# Fifteen edits to a nanobody on a mixed aromatic and charged surface

The target is a DUF1934 domain-containing protein from Fusobacteriota, and the binder is a nanobody. The site poses a mixed problem. Greasy and aromatic side chains (F72, Y74, M79, F83) lie among acids (E13, E105, E108) and bases (R54, K62, R81). A binder must cover the grease without stranding a charge. Structures and binding changes alike were computed, and no measurement has tested them.

Target sequence: MKLRVKTTDSFGENYDKTFEATKEESNVGIKYTYSDEHAKVRIFILKDKIQIIRDGDIRSNKLLKENQKTSFAYKASYMSRNFEIFTKSLTIVDKKISAVYSIFEEDEILNELTLDIIEL

Starting binder sequence: QVQLVETGGGSVQAGDSLTLSCAASERISNFNLLGWYRQVPGKEREPVAALDVRGGSTNYADSVEGRFTISRDNAKNTMYLRMSSLKPEDTAVYYCAADRPFSAKGDYLYWGQGTQVTVSS

Residues are numbered sequentially along each chain. The starting design was the first incumbent, and each mutant was compared with the incumbent of its moment.

## R54T, D99N, S103K, K105L

Binder R54, in CDR2, formed salt bridges with target E105 and E108. In CDR3, D99 hydrogen-bonded to Y74, S103 hydrogen-bonded to E13, and K105 packed against Y15. The mutant came out behind in the prediction, so the incumbent stayed. T54 lost both salt bridges and L105 had little contact with Y15, while N99 kept its bond to Y74 and K103 lay against F11 and E13. Losing the arginine's charge beside two acids probably hurt, but the four edits cannot be separated.

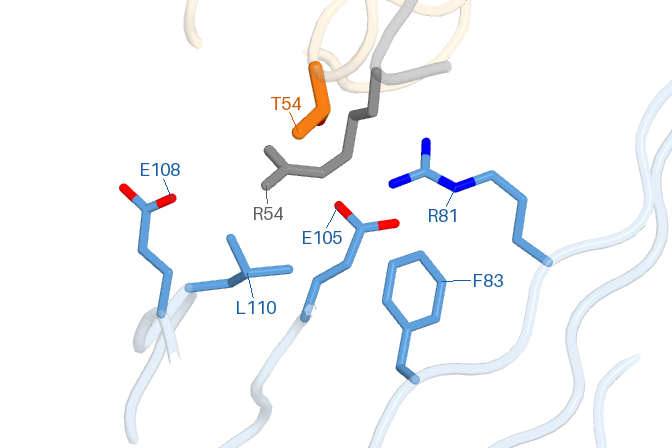
R54T, with the old side chain in gray, the new one in orange and target residues R81, F83, E105, E108 and L110 in blue. Only one of the repeated predictions is pictured each time, with dashes for its possible hydrogen bonds; the text counts only contacts that most of the models share.

## R54Y, A104L

R54 again started with its salt bridges to E105 and E108. A104, in CDR3, packed among T7, T8, D9 and E13, and its backbone hydrogen-bonded to T7 and D9. The model rated this mutant less likely to bind, and the incumbent was kept. Y54 made only slight contact with the acids, and L104 moved to I52 and L115. Leucine may be too bulky for alanine's place, though the loss of R54's charge could also account for the result.

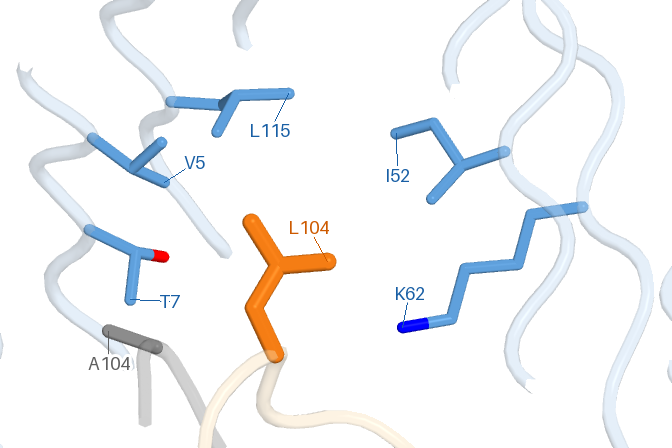
A104L, with the old binder laid onto the new pose, near target V5, T7, I52, K62 and L115.

## D107L

D107, in CDR3, hydrogen-bonded to target S60, formed a salt bridge with K62, and made a backbone hydrogen bond to target R54. With leucine there, predicted affinity decreased, and the edit was dropped. L107 packed on I58 and Y74 but had none of those polar contacts. Leucine cannot replace an acid's hydrogen bond or salt bridge, which is the likely cost.

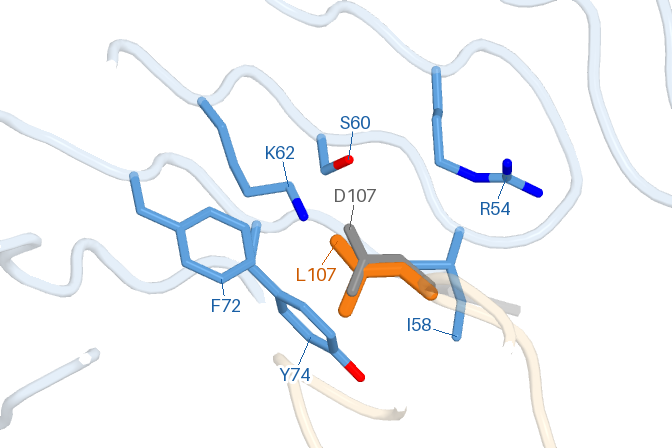
D107L, near target R54, I58, S60, K62, F72 and Y74.

## N32L

N32, in CDR1, sat near Y74, M79, R81 and F83 but made only slight contact with them. The mutant outperformed the incumbent in silico and took its place, carrying L32 forward. L32 packed against Y74, M79 and F83. A greasy side chain probably suits these neighbors better than a polar amide does.

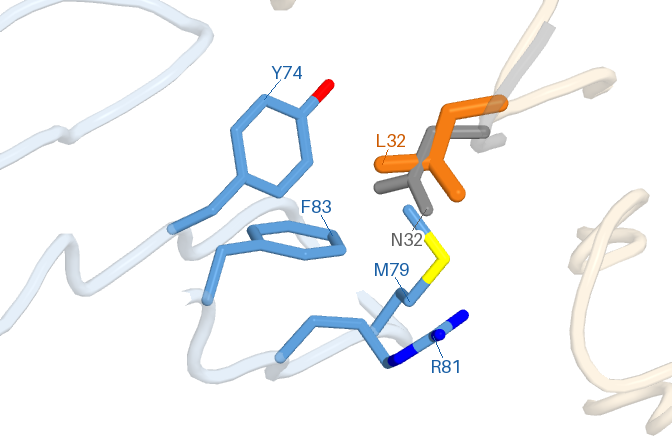
N32L, near target Y74, M79, R81 and F83.

## L33Y, D107Y

L33, in CDR1, packed on M79. D107 still had its polar contacts with R54, S60 and K62. Together the two edits came out ahead in the prediction, and both joined L32 in the new incumbent. Y33 packed on Y78, and Y107 on Y15, H38 and R54. The new aromatic contacts may outweigh the lost salt bridge, but the pair does not show which edit mattered.

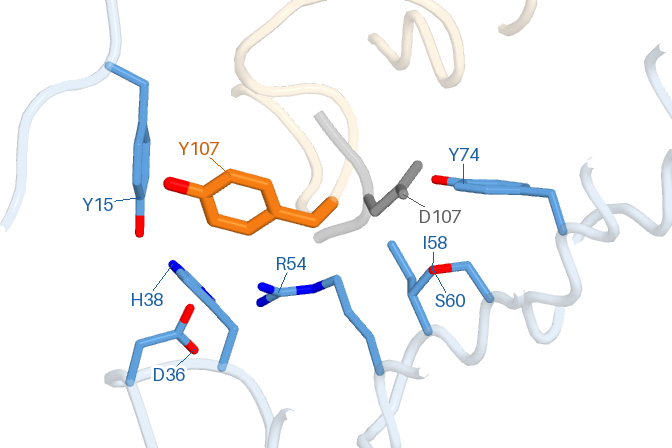
D107Y, near target Y15, D36, H38, R54, I58, S60 and Y74.

## S103R

S103, in CDR3, hydrogen-bonded to E13. By the model, the arginine mutant was less likely to bind than the incumbent, so S103 stayed. R103 did form a salt bridge with E13 and packed on F11, but the modelled binder shifted, and Y33 lost its packing on Y78. The new charge pair may not have repaid that disturbance.

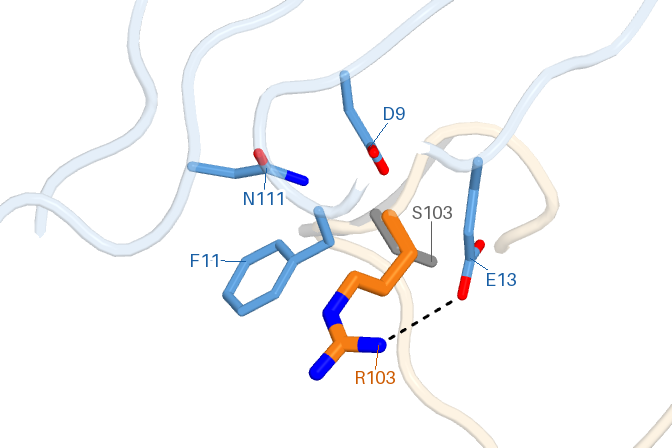
S103R, near target D9, F11, E13 and N111.

## F102Y

F102, in CDR3, packed among F11, F83, I103 and L110, with a backbone hydrogen bond to N111. The tyrosine mutant matched the incumbent in silico, and F102 was retained. Every one of those contacts survived. The ring is probably what counts here, with the added hydroxyl neither helping nor hurting.

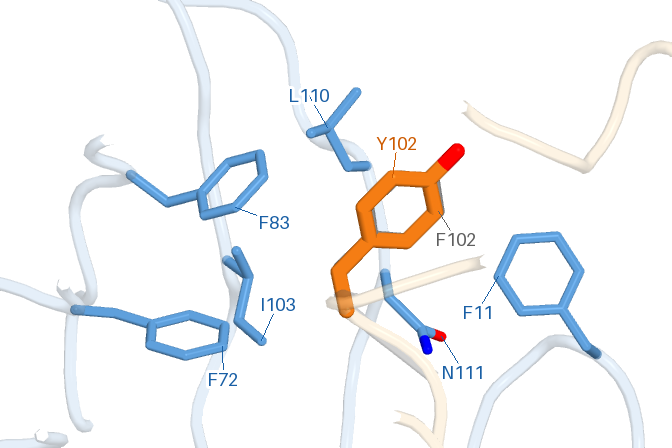
F102Y, near target F11, F72, F83, I103, L110 and N111.

## N30R, Y108I

N30, in CDR1, packed on F11, and Y108, in CDR3, packed on H38. Predicted affinity decreased sharply, and neither edit was kept. R30 found no steady partner on the target, while I108 still packed on H38. Elsewhere, binder Y110 lost a hydrogen bond to E13. These changes look too small to explain so large a drop.

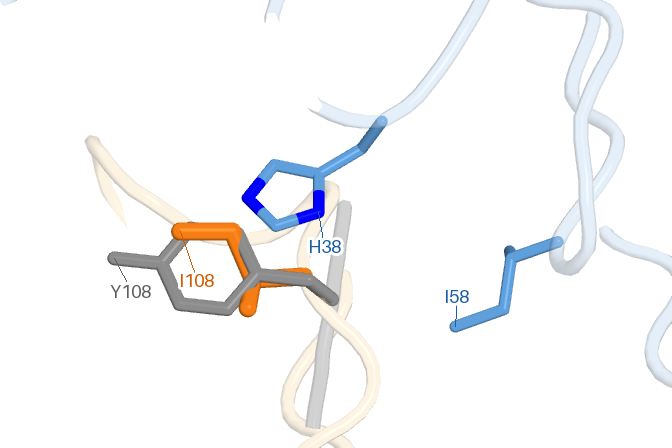
Y108I, near target H38 and I58.

## Y33F, P101Y, Y107W, Y108R

Y33 packed on Y78; P101 on Y74, M79 and F83; Y107 on Y15, H38 and R54; and Y108 on H38. The mutant fell far behind the incumbent in the prediction, and all four edits were discarded. F33 packed on A76, S77 and M79, Y101 moved to F11 and L110, W107 reached T7, Y15 and R54, and R108 stayed on H38. Plenty of contact remained, so the contacts do not reveal which edit did the damage.

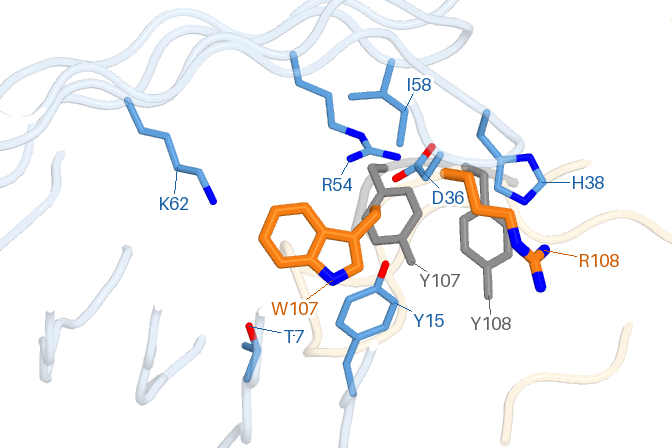
Y107W and Y108R, near target T7, Y15, D36, H38, R54, I58 and K62.

## Y107F

Y107 packed on Y15, H38 and R54. Removing its hydroxyl left predicted affinity essentially unchanged, and the incumbent kept its tyrosine. F107 still packed on Y15 and R54. The aromatic ring probably matters more than the hydroxyl, which made no hydrogen bond to the target in the model.

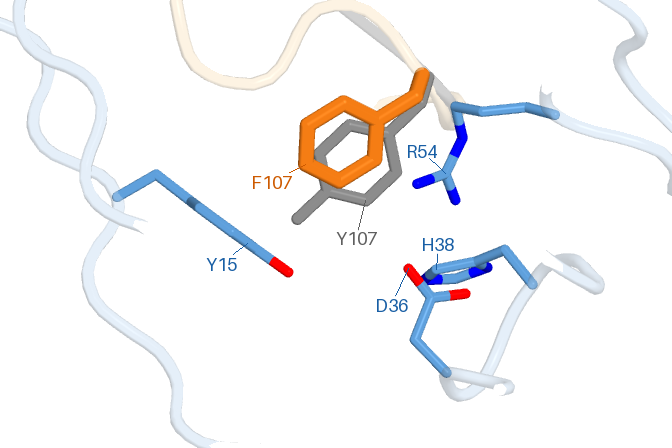
Y107F, near target Y15, D36, H38 and R54.

## G55D, S103R, Y107D, Y108I

G55, in CDR2, had no steady contact with the target. S103 hydrogen-bonded to E13, Y107 packed on Y15, H38 and R54, and Y108 packed on H38. This mutant outperformed the incumbent in silico and replaced it, so all four edits were carried forward, alongside L32 and Y33. D55 formed a salt bridge with R81, D107 hydrogen-bonded to S60, R103 packed on F11, and I108 stayed on H38. The binder also shifted, giving Y33 a hydrogen bond to the backbone of S77. An acid facing R81 is a plausible contributor, but the edits were not tested separately.

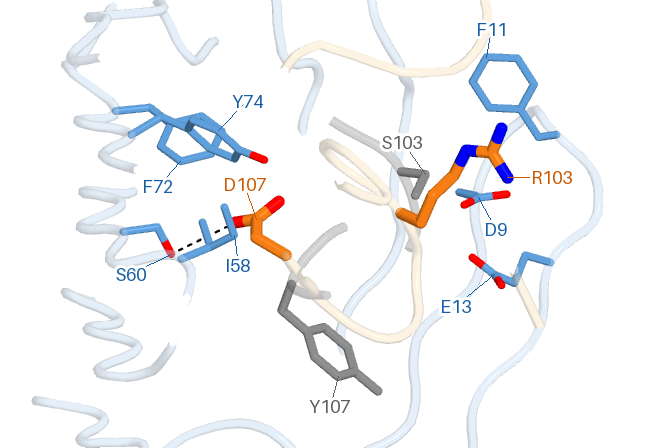
Y107D and S103R, near target D9, F11, E13, I58, S60, F72 and Y74.

## F102M, D107Y

F102 packed on F72, F83, I103 and L110, and D107 on I58 and Y74, with a hydrogen bond to S60. The model made this mutant much less likely to bind, and the incumbent stood. M102 kept I103 and L110 but lost both phenylalanines, while Y107 turned to Y15 and R54. Methionine has no ring to set against those aromatics, a likely part of the loss, though D107Y came with it.

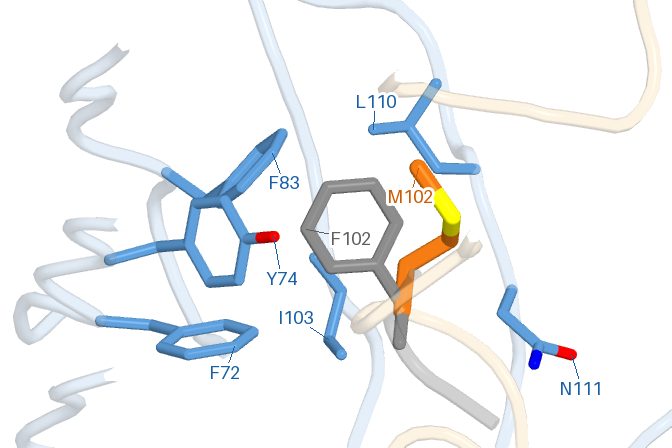
F102M, near target F72, Y74, F83, I103, L110 and N111.

## R100D

R100, in CDR3, formed a salt bridge with E13. Reversing its charge produced no real change in the prediction, and R100 was kept. D100 had no steady contact, while binder D107 gained a salt bridge with target R54. That gain may have offset the loss.

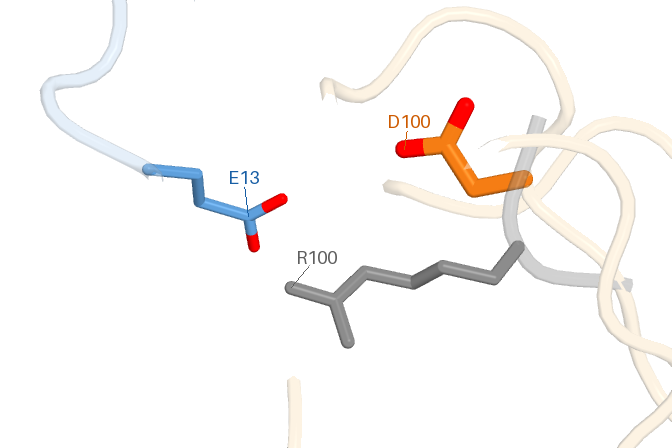
R100D, near target E13.

## N30R

N30 had no steady contact with the target in this incumbent. The mutant and the incumbent were level in silico, so N30 remained. R30 touched nothing steadily either, which probably explains the neutral result.

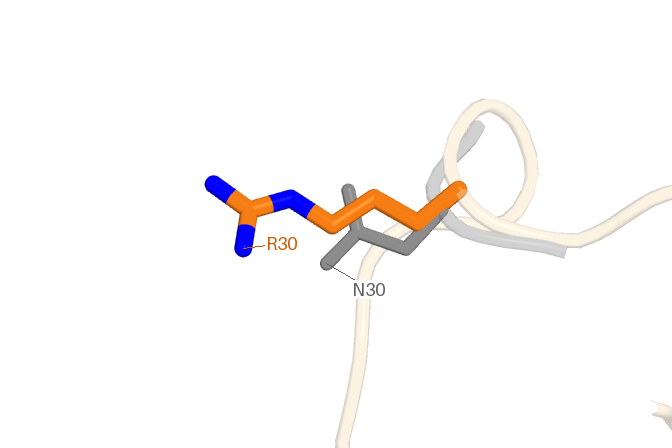
N30R, with no target residue close enough to be drawn.

## L32Y, R103K, A104H, I108D

L32 packed on Y74, M79 and F83, R103 on F11, and I108 on H38. A104 nestled among T7, T8, D9 and E13, with backbone hydrogen bonds to T7, D9 and E13. The mutant came out far behind in the prediction, and none of its edits was kept. Y32 lost Y74 and M79, K103 and H104 made only slight contact, and D108 gained a salt bridge with target R54 but sat near the like-charged D36. Histidine's bulk may have cost A104's backbone bonds, but four edits share the result.

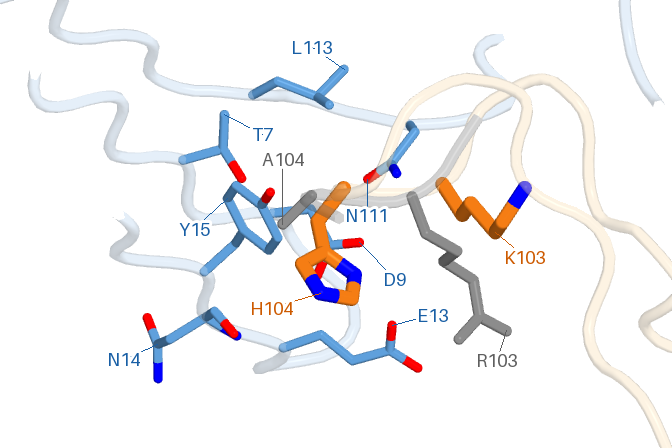
A104H and R103K, near target T7, D9, E13, N14, Y15, N111 and L113.

## The final design

The overall best is the mutant that brought in G55D, S103R, Y107D and Y108I. It differs from the start by N32L, L33Y, G55D, S103R and Y108I, since position 107 returned to aspartate. In silico it outperformed the start by a wide margin.

Final binder sequence: QVQLVETGGGSVQAGDSLTLSCAASERISNFLYLGWYRQVPGKEREPVAALDVRDGSTNYADSVEGRFTISRDNAKNTMYLRMSSLKPEDTAVYYCAADRPFRAKGDILYWGQGTQVTVSS

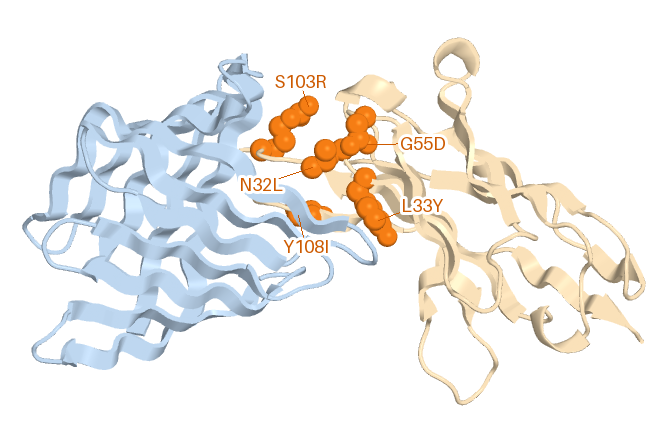
The whole final complex, with the target in pale blue, the binder in pale orange and the side chains that differ from the start as orange spheres.

## What this target wants from a binder

The predictions favor a greasy core. Position 32 wants leucine against Y74, M79 and F83, the clearest single gain. Position 102 wants an aromatic ring among F72, F83, I103 and L110: phenylalanine and tyrosine were equivalent, and methionine fared badly in company with another edit.

Around that core, charges should meet their opposites. Arginine at 54 faces E105 and E108, and both mutants that lost it fell behind, though never through that edit alone. Acids at 52 and 55 face R81, but D55's own share is unproven. Position 104 appears to want a small residue that leaves its backbone bonds intact, since leucine and histidine each appeared in losing sets.

Other positions depend on their surroundings. At 107, aspartate and tyrosine each appeared in winning designs, while leucine alone lost. Arginine at 103 lost alone but belonged to a winning set, and isoleucine at 108 appeared in both a losing and a winning set. Positions 30 and 100 tolerated single changes in the final design, so they offer little to gain. The predictions advise against grease that displaces polar contacts, bulk at 104, and judging an edit apart from its background.